# Side-chain changes in a minibinder against BTBD19

This site on human BTB/POZ domain-containing protein 19 (BTBD19) posed a mixed chemical problem. A small binder had to satisfy the backbone of an exposed strand edge, cover hydrophobic groups on nearby helices, and accommodate acidic and basic side chains along the way.

Target sequence: MEPLGLVVHGKAEPFSAALRSLVNNPRYSDVCFVVGQERQEVFAHRCLLACRCNFFQRLLGTEPGPGVPSPVVLSTVPTEAFLAVLEFLYTNSVKLYRHSVLEVLTAAVEYGLEELRELCLQFVVKVLDVDLVCEALQVAVTFGLGQLQERCVAFIEAHSQEALRTRGFLELSAAALLPLLRSDKLCVDEAELVRAARSWARVGAAVLERPVAEVAAPVVKELRLALLAPAELSALEEQNRQEPLIPVEQIVEAWKCHALRRGDEARGAPCRRRRGTLPREHHRFLDLSFK

Starting minibinder, 81 residues: SKIVFIRIWVWRHSPERIIRYAWEEAREYAEEGYLVWIFIYGGTEEELRRIFEALKELLEKAGLKVRIEIKDGTIWIEARE

Predicted structure:
Amino acid sequence: MEPLGLVVHGKAEPFSAALRSLVNNPRYSDVCFVVGQERQEVFAHRCLLACRCNFFQRLLGTEPGPGVPSPVVLSTVPTEAFLAVLEFLYTNSVKLYRHSVLEVLTAAVEYGLEELRELCLQFVVKVLDVDLVCEALQVAVTFGLGQLQERCVAFIEAHSQEALRTRGFLELSAAALLPLLRSDKLCVDEAELVRAARSWARVGAAVLERPVAEVAAPVVKELRLALLAPAELSALEEQNRQEPLIPVEQIVEAWKCHALRRGDEARGAPCRRRRGTLPREHHRFLDLSFK
Amino acid sequence: SKIVFIRIWVWRHSPERIIRYAWEEAREYAEEGYLVWIFIYGGTEEELRRIFEALKELLEKAGLKVRIEIKDGTIWIEARE
Repeated sequence: MEPLGLVVHGKAEPFSAALRSLVNNPRYSDVCFVVGQERQEVFAHRCLLACRCNFFQRLLGTEPGPGVPSPVVLSTVPTEAFLAVLEFLYTNSVKLYRHSVLEVLTAAVEYGLEELRELCLQFVVKVLDVDLVCEALQVAVTFGLGQLQERCVAFIEAHSQEALRTRGFLELSAAALLPLLRSDKLCVDEAELVRAARSWARVGAAVLERPVAEVAAPVVKELRLALLAPAELSALEEQNRQEPLIPVEQIVEAWKCHALRRGDEARGAPCRRRRGTLPREHHRFLDLSFK
Repeated sequence: SKIVFIRIWVWRHSPERIIRYAWEEAREYAEEGYLVWIFIYGGTEEELRRIFEALKELLEKAGLKVRIEIKDGTIWIEARE
């Protein structure tokens, strides 16, 4: 006959506080991380990391090496984000902050911490604003986080002019910029969008050490040049001579749309007005597309 | 067992700088006895293949024991002496 037993529970907060006291604590530590560009030492405990995280189980192996613990270098993760990961692994809880949550999210994805990833995603959505959204979009596109990508795109659609003026916008990859340029819902005039794309391409040209036109090539077809007024298209032509951005053939096609007065929706996205914008006088030949 | 984990964002650097940095870090750490893991994220398929082919050639030529893979928009490198 088996004896009766009862599972009983101690108070969670004192237990969590005791484990939290071991975060970055050299007492009983058997691994030292060298973290970030400043190469800050962070002490940790193999048993806690390995039992909570398959990535660390594989990274650290099953046994410590003989002698003094060998360093583990994590060259680009910020110390604050790494400490947040450790706090979560040790205590199953963590305080998240707007300034660091994208780095914590990145680390959670890299280390395969699904629950922490989901908690970070929920927090990012709650704190999303104009100054964070483009960086969040970049993270979402980089790691295939479809729900975050959709929320970022929707936010930018609602705040288009402000978002396009941010440093985060200028630092987007071409892959992250494409969903924005494909959106019919942007609330920005096409002339302004062309200017934003040129500014983006200039930053990319400096960073990638490539001509502006080469940086812009993956995205320029999404610019809807037929929506430009003839004077705006003429100004673009002059700017393009001085600093090539857009293939001449695309500019020629926009002139053909004006000259032939062909706004047929069957010609695809280049003729379709962004639904967040008001019609302009020169869009009259496009009006049938909306019906 | 020493290990180094390096993260690189493709869109923040020229391909030439990525190749040079990854090469230098892999060689220097491997000569010190580290197992080197480098993850290179983002970029177009063309950009990633250019970087992959250049790094594979350089790392194999250096006499390191190298595994290099490209999957889901990421280049993963494992290097050791």

All structures and binding outcomes here were computed, and none was measured at the bench. Each design was made from the parent sequence, the best one up to that point. Changes were always in the binder.

## Design 1: isoleucine in place of Val10, glutamate in place of Leu35 and Arg50

Binder Val10 grazed target Leu208, Leu35 had no lasting contact, and Arg50 sat near the like-charged target Arg210. The design underperformed in silico and was dropped.

None of the new side chains engaged the target steadily, and binder Ser14 lost its packing against target Leu208 and Glu209. Any relief of charge repulsion was apparently outweighed, though no single change could be blamed.

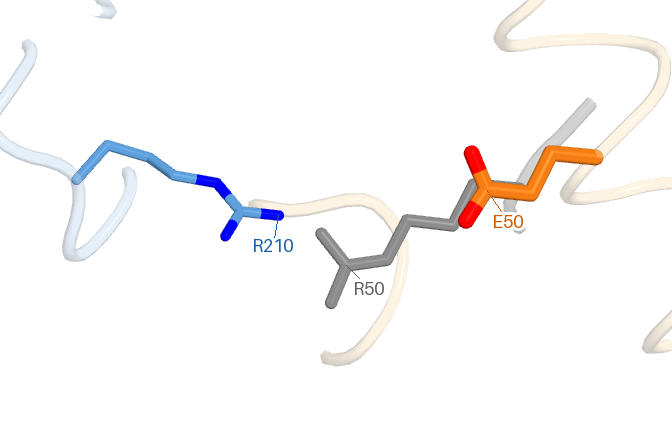
Glutamate in place of Arg50, with the old side chain gray, the new one orange and target Arg210 blue. Here and below, any dashes link polar atoms that lie close in one sampled model; a bond that most other predictions lack is treated as absent in the text.

## Design 2: serine in place of Val10, aspartate in place of Glu16, glutamate in place of Leu35

Val10 and Leu35 offered little contact, but Glu16, in the binder's first helix, formed a salt bridge with target Arg210 while lying near target Glu209. Predicted binding was essentially unchanged, and the parent sequence stayed.

The shorter Asp16 reached neither target residue, so losing an attraction and a repulsion together may have cancelled out. Binder Ser10 still brushed target Leu208.

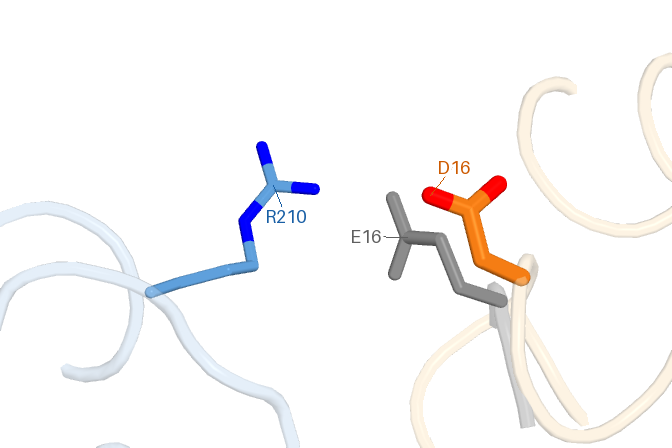
Aspartate in place of Glu16, shown with target Arg210.

## Design 3: phenylalanine in place of Ile3

Ile3, on the binder's first strand, rested against target Leu59 and Val72 and paired its backbone with target Val73. The change brought a predicted gain and was carried forward.

Phe3 kept those contacts and added a backbone hydrogen bond to target Pro71. The larger ring probably seated this end of the strand better on the hydrophobic patch. Elsewhere, binder Tyr41 met target Thr142, while binder Arg7 lost its salt bridge to target Glu103.

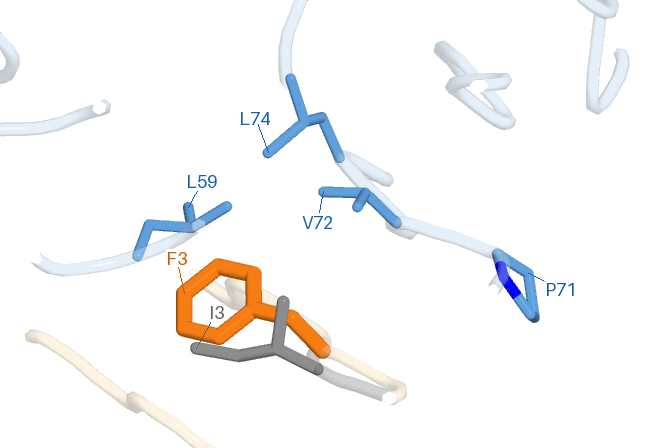
Phenylalanine in place of Ile3, with target Leu59, Pro71, Val72 and Leu74.

## Design 4: isoleucine in place of Phe3, leucine in place of Val10, glutamate in place of Leu35

Binder Phe3 covered target Leu59 and Val72, Val10 skimmed target Leu208, and Leu35 had no steady partner. Predicted binding was slightly weaker, so the changes were discarded.

Ile3 lost the packing against target Val72 and the bond to target Pro71, while Leu10 and Glu35 made no stable contact. Given Design 3, removal of the ring was the likeliest cause.

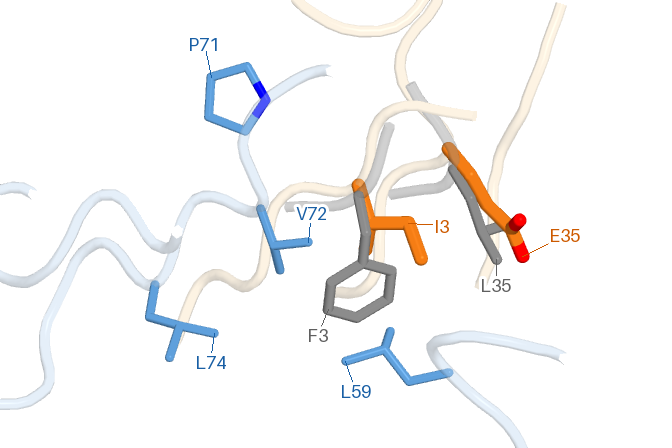
Isoleucine in place of Phe3 and glutamate in place of Leu35, with target Leu59, Pro71, Val72 and Leu74.

## Design 5: leucine in place of Phe5

Phe5, further along the binder's first strand, lay against target Phe55, Leu74 and Glu110. The design came out about level in silico and was not kept.

Of those partners, Leu5 retained only Leu74, but its backbone now bonded to target Ser75 as well as Val73. Better strand pairing may have offset the reduced packing.

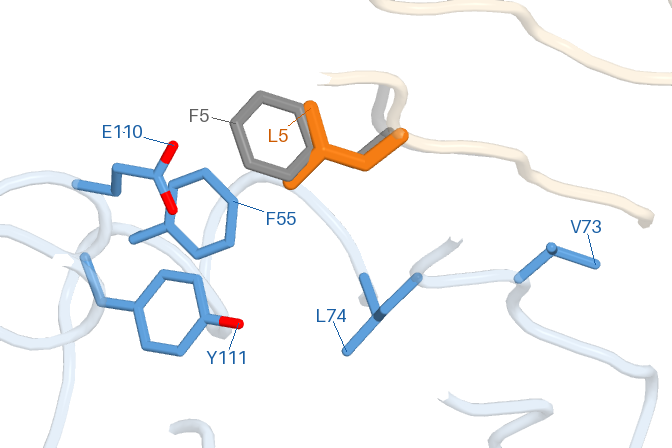
Leucine in place of Phe5, with target Phe55, Val73, Leu74 and Glu110.

## Design 6: threonine in place of Lys2, isoleucine in place of Phe3

Near the binder's N-terminus, Lys2 leaned on target Pro71, to which the Phe3 backbone was also bonded. A large predicted loss followed, and the parent sequence stood.

Thr2 touched target Ser70, Pro71 and Val72, yet Ile3 again lacked the Pro71 bond and Val72 packing. Because Design 4 suffered much less with isoleucine, Thr2 or the combination probably added a cost that the contacts did not explain.

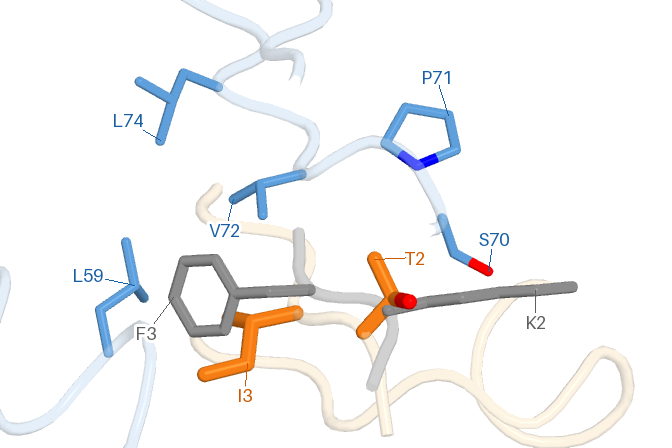
Threonine in place of Lys2 and isoleucine in place of Phe3, with target Leu59, Ser70, Pro71 and Val72.

## Design 7: methionine in place of Phe3, tyrosine in place of Arg7, tryptophan in place of Arg12

Binder Phe3 sat on target Leu59 and Val72. On the same strand, Arg7 formed a salt bridge with target Glu110 and a hydrogen bond to the backbone of target Thr76. In the following loop, Arg12 grazed target Val207 and Leu208. Predicted binding was far weaker, and the design was set aside.

The binder could no longer be placed reliably, so new contacts could not be read. Losing the positive charge facing target Glu110 was a plausible cause, but either other change could have contributed.

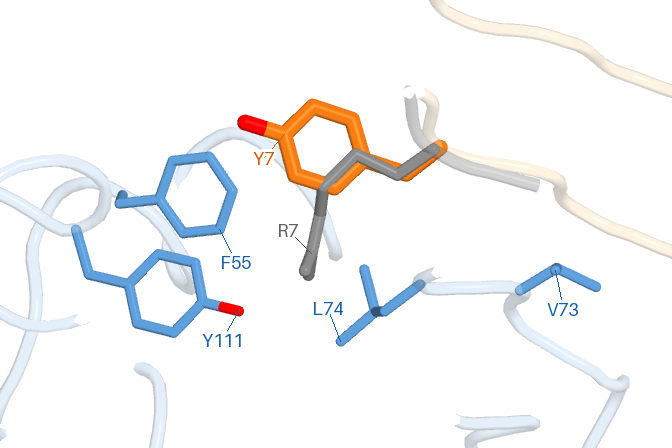
Tyrosine in place of Arg7, with the old binder laid onto the new pose and target Phe55, Val73, Leu74 and Tyr111 drawn.

## Design 8: leucine in place of Phe5, alanine in place of Val10, tryptophan in place of Phe39

Binder Phe5 contacted target Phe55, Leu74 and Glu110, and Val10 just reached target Leu208. Phe39, on the binder's second strand, had no steady contact. This design slightly outperformed the parent sequence in silico and replaced it.

Trp39 packed against target Phe55 and Glu110, the very partners that Leu5 gave up, while Leu5 again bonded to target Ser75. The broad indole may have covered the vacated surface, although its share was not isolated. Ala10 remained marginal to the interface.

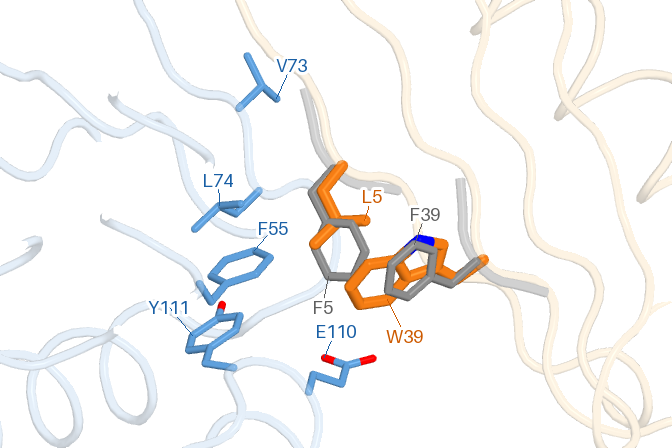
Leucine in place of Phe5 and tryptophan in place of Phe39, with target Phe55, Leu74 and Glu110.

## Design 9: phenylalanine in place of Leu5, lysine in place of Arg12

Binder Leu5 touched target Leu74 and paired with target Val73 and Ser75, while Arg12 brushed target Val207. There was no clear predicted gain or loss, and the design was not adopted.

Phe5 kept the pairing and reached target Glu110, but binder Phe3 slipped off target Val72, perhaps an even trade. Lys12 made the same faint contact as arginine.

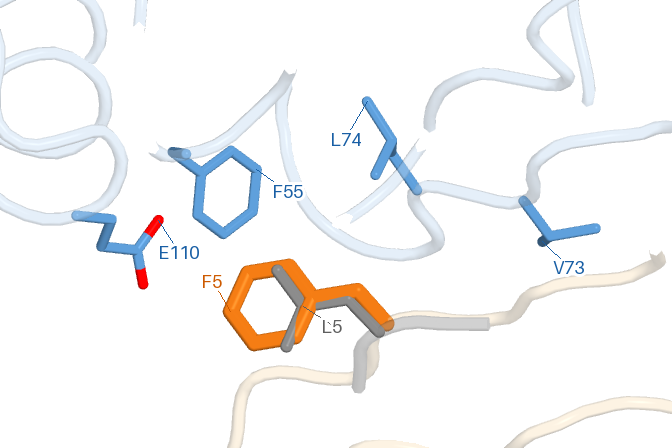
Phenylalanine in place of Leu5, with target Phe55, Val73, Leu74 and Glu110.

## Design 10: tryptophan in place of Ser14

The binder's loop residue Ser14 nestled against target Leu208 and Glu209 and hydrogen-bonded to the latter. Predicted binding was weaker, so serine stayed.

Trp14 bonded to the backbone of target Leu208 and lay against target Arg210, but the Glu209 contacts vanished, and binder Trp9 left target Thr106. The bulky ring probably disturbed a close fit suited to a small polar group.

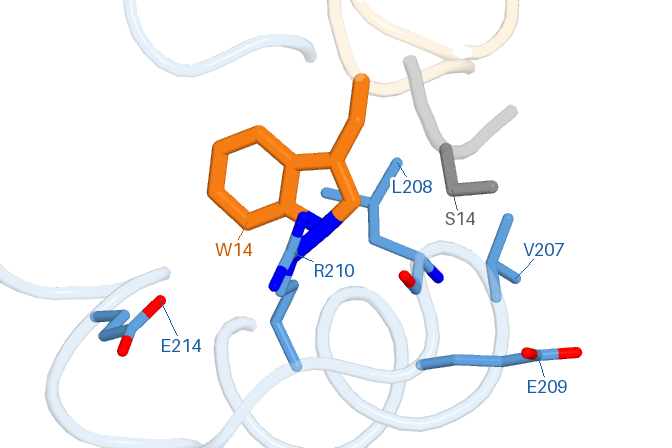
Tryptophan in place of Ser14, with target Val207, Leu208, Glu209 and Arg210.

## Design 11: phenylalanine in place of Leu5, glutamate in place of Leu35, serine in place of Thr44

Binder Leu5 rested on target Leu74, whereas Leu35 and the loop residue Thr44 had no lasting partners. The design roughly matched the parent sequence in silico and was left behind.

Phe5 now touched target Phe55, Leu59, Val72 and Leu74, but binder Phe3 again lost Val72. Packing seemed to have been redistributed without net benefit. Glu35 and Ser44 stayed unengaged.

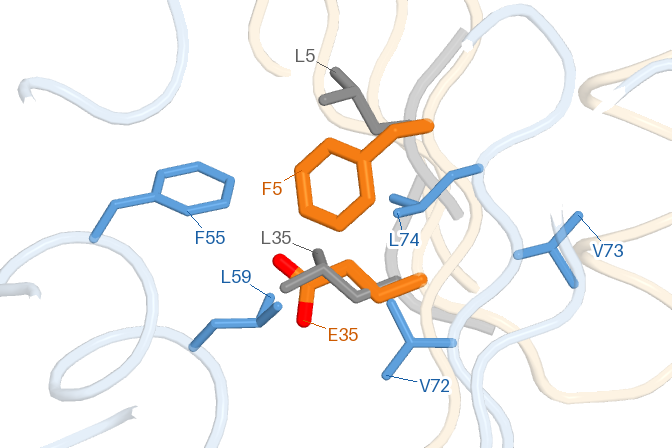
Phenylalanine in place of Leu5 and glutamate in place of Leu35, with target Phe55, Leu59, Val72 and Leu74.

## Design 12: lysine in place of Arg12

Binder Arg12 made only glancing contact with target Val207. This change gave a slight predicted gain and entered the parent sequence.

Lys12 was equally peripheral, but binder Arg7 regained its salt bridge to target Glu103. That bridge had also appeared in level and losing designs, including Design 9 with the same lysine, so the contacts did not clearly explain the gain.

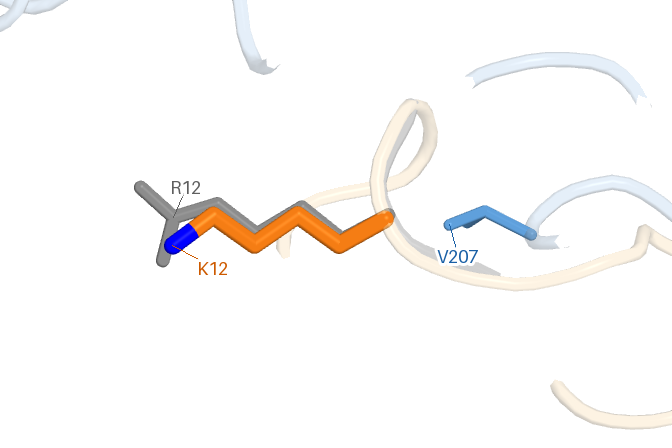
Lysine in place of Arg12, with target Val207.

## Design 13: tryptophan in place of Tyr21

Tyr21, in the binder's first helix, made no regular contact with the target. Predicted binding held about steady, and tyrosine was retained.

Trp21 was also outside the interface, which probably explained the tolerance. Binder Arg7 lost target Glu103 and binder Ser14 lost target Glu209, without evident cost.

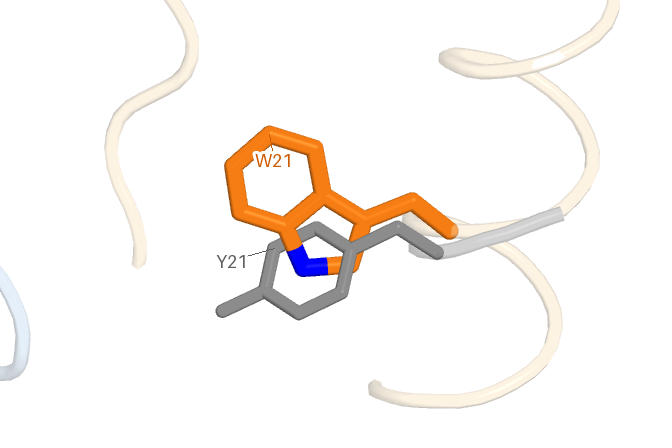
Tryptophan in place of Tyr21, with no target residue near enough to draw.

## Design 14: tryptophan in place of Tyr21, arginine in place of Trp39

Binder Tyr21 had no steady partner, while Trp39 covered target Phe55 and Glu110. The pair slightly underperformed in silico and was rejected.

Arg39 hydrogen-bonded to the backbone of target Glu110, but formed no salt bridge and lost the packing. Since Trp21 alone had been neutral, the missing indole at position 39 was the likely reason.

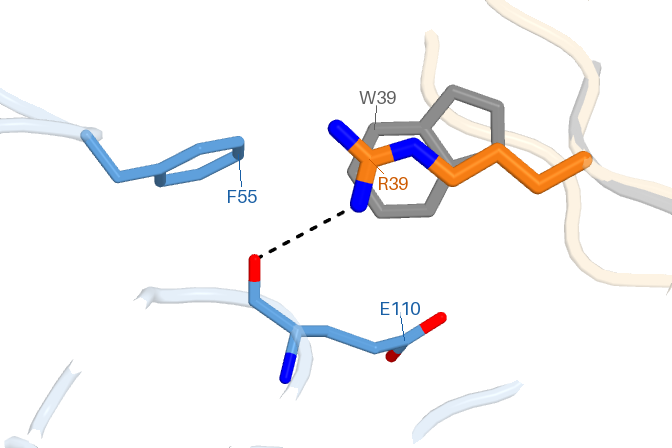
Arginine in place of Trp39, with target Phe55 and Glu110.

## The final design and what the predictions favored

Design 12 was best overall, with a confidently modelled interface and far stronger predicted binding than the start. It carried phenylalanine in place of Ile3, leucine in place of Phe5, alanine in place of Val10, lysine in place of Arg12 and tryptophan in place of Phe39.

Final sequence: SKFVLIRIWAWKHSPERIIRYAWEEAREYAEEGYLVWIWIYGGTEEELRRIFEALKELLEKAGLKVRIEIKDGTIWIEARE

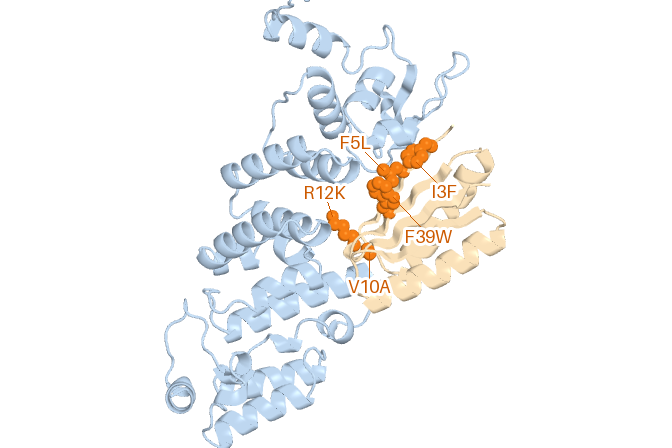
The whole final complex, with the target pale blue, the binder pale orange and side chains that differ from the start as orange spheres.

The predictions favored a binder strand paired with target Pro71, Val73 and Ser75, carrying phenylalanine at position 3 over target Leu59. Position 5 accepted leucine or phenylalanine, and a large aromatic at position 39 appeared to suit target Phe55 and Glu110.

Binder Arg7 supplied a positive charge for target Glu103 and Glu110, and binder Arg17 did so for target Glu209. The binder's aromatic Trp9, Trp11 and Tyr41 covered the surface around target Thr142 and Phe143. None of these was changed alone, so their importance was inferred mainly from contacts. At position 14, small, polar serine was preferred.

The predictions argued against bulk at position 14, isoleucine at position 3 (especially beside Thr2), arginine at position 39, and replacing Phe3, Arg7 and Arg12 together with methionine, tyrosine and tryptophan.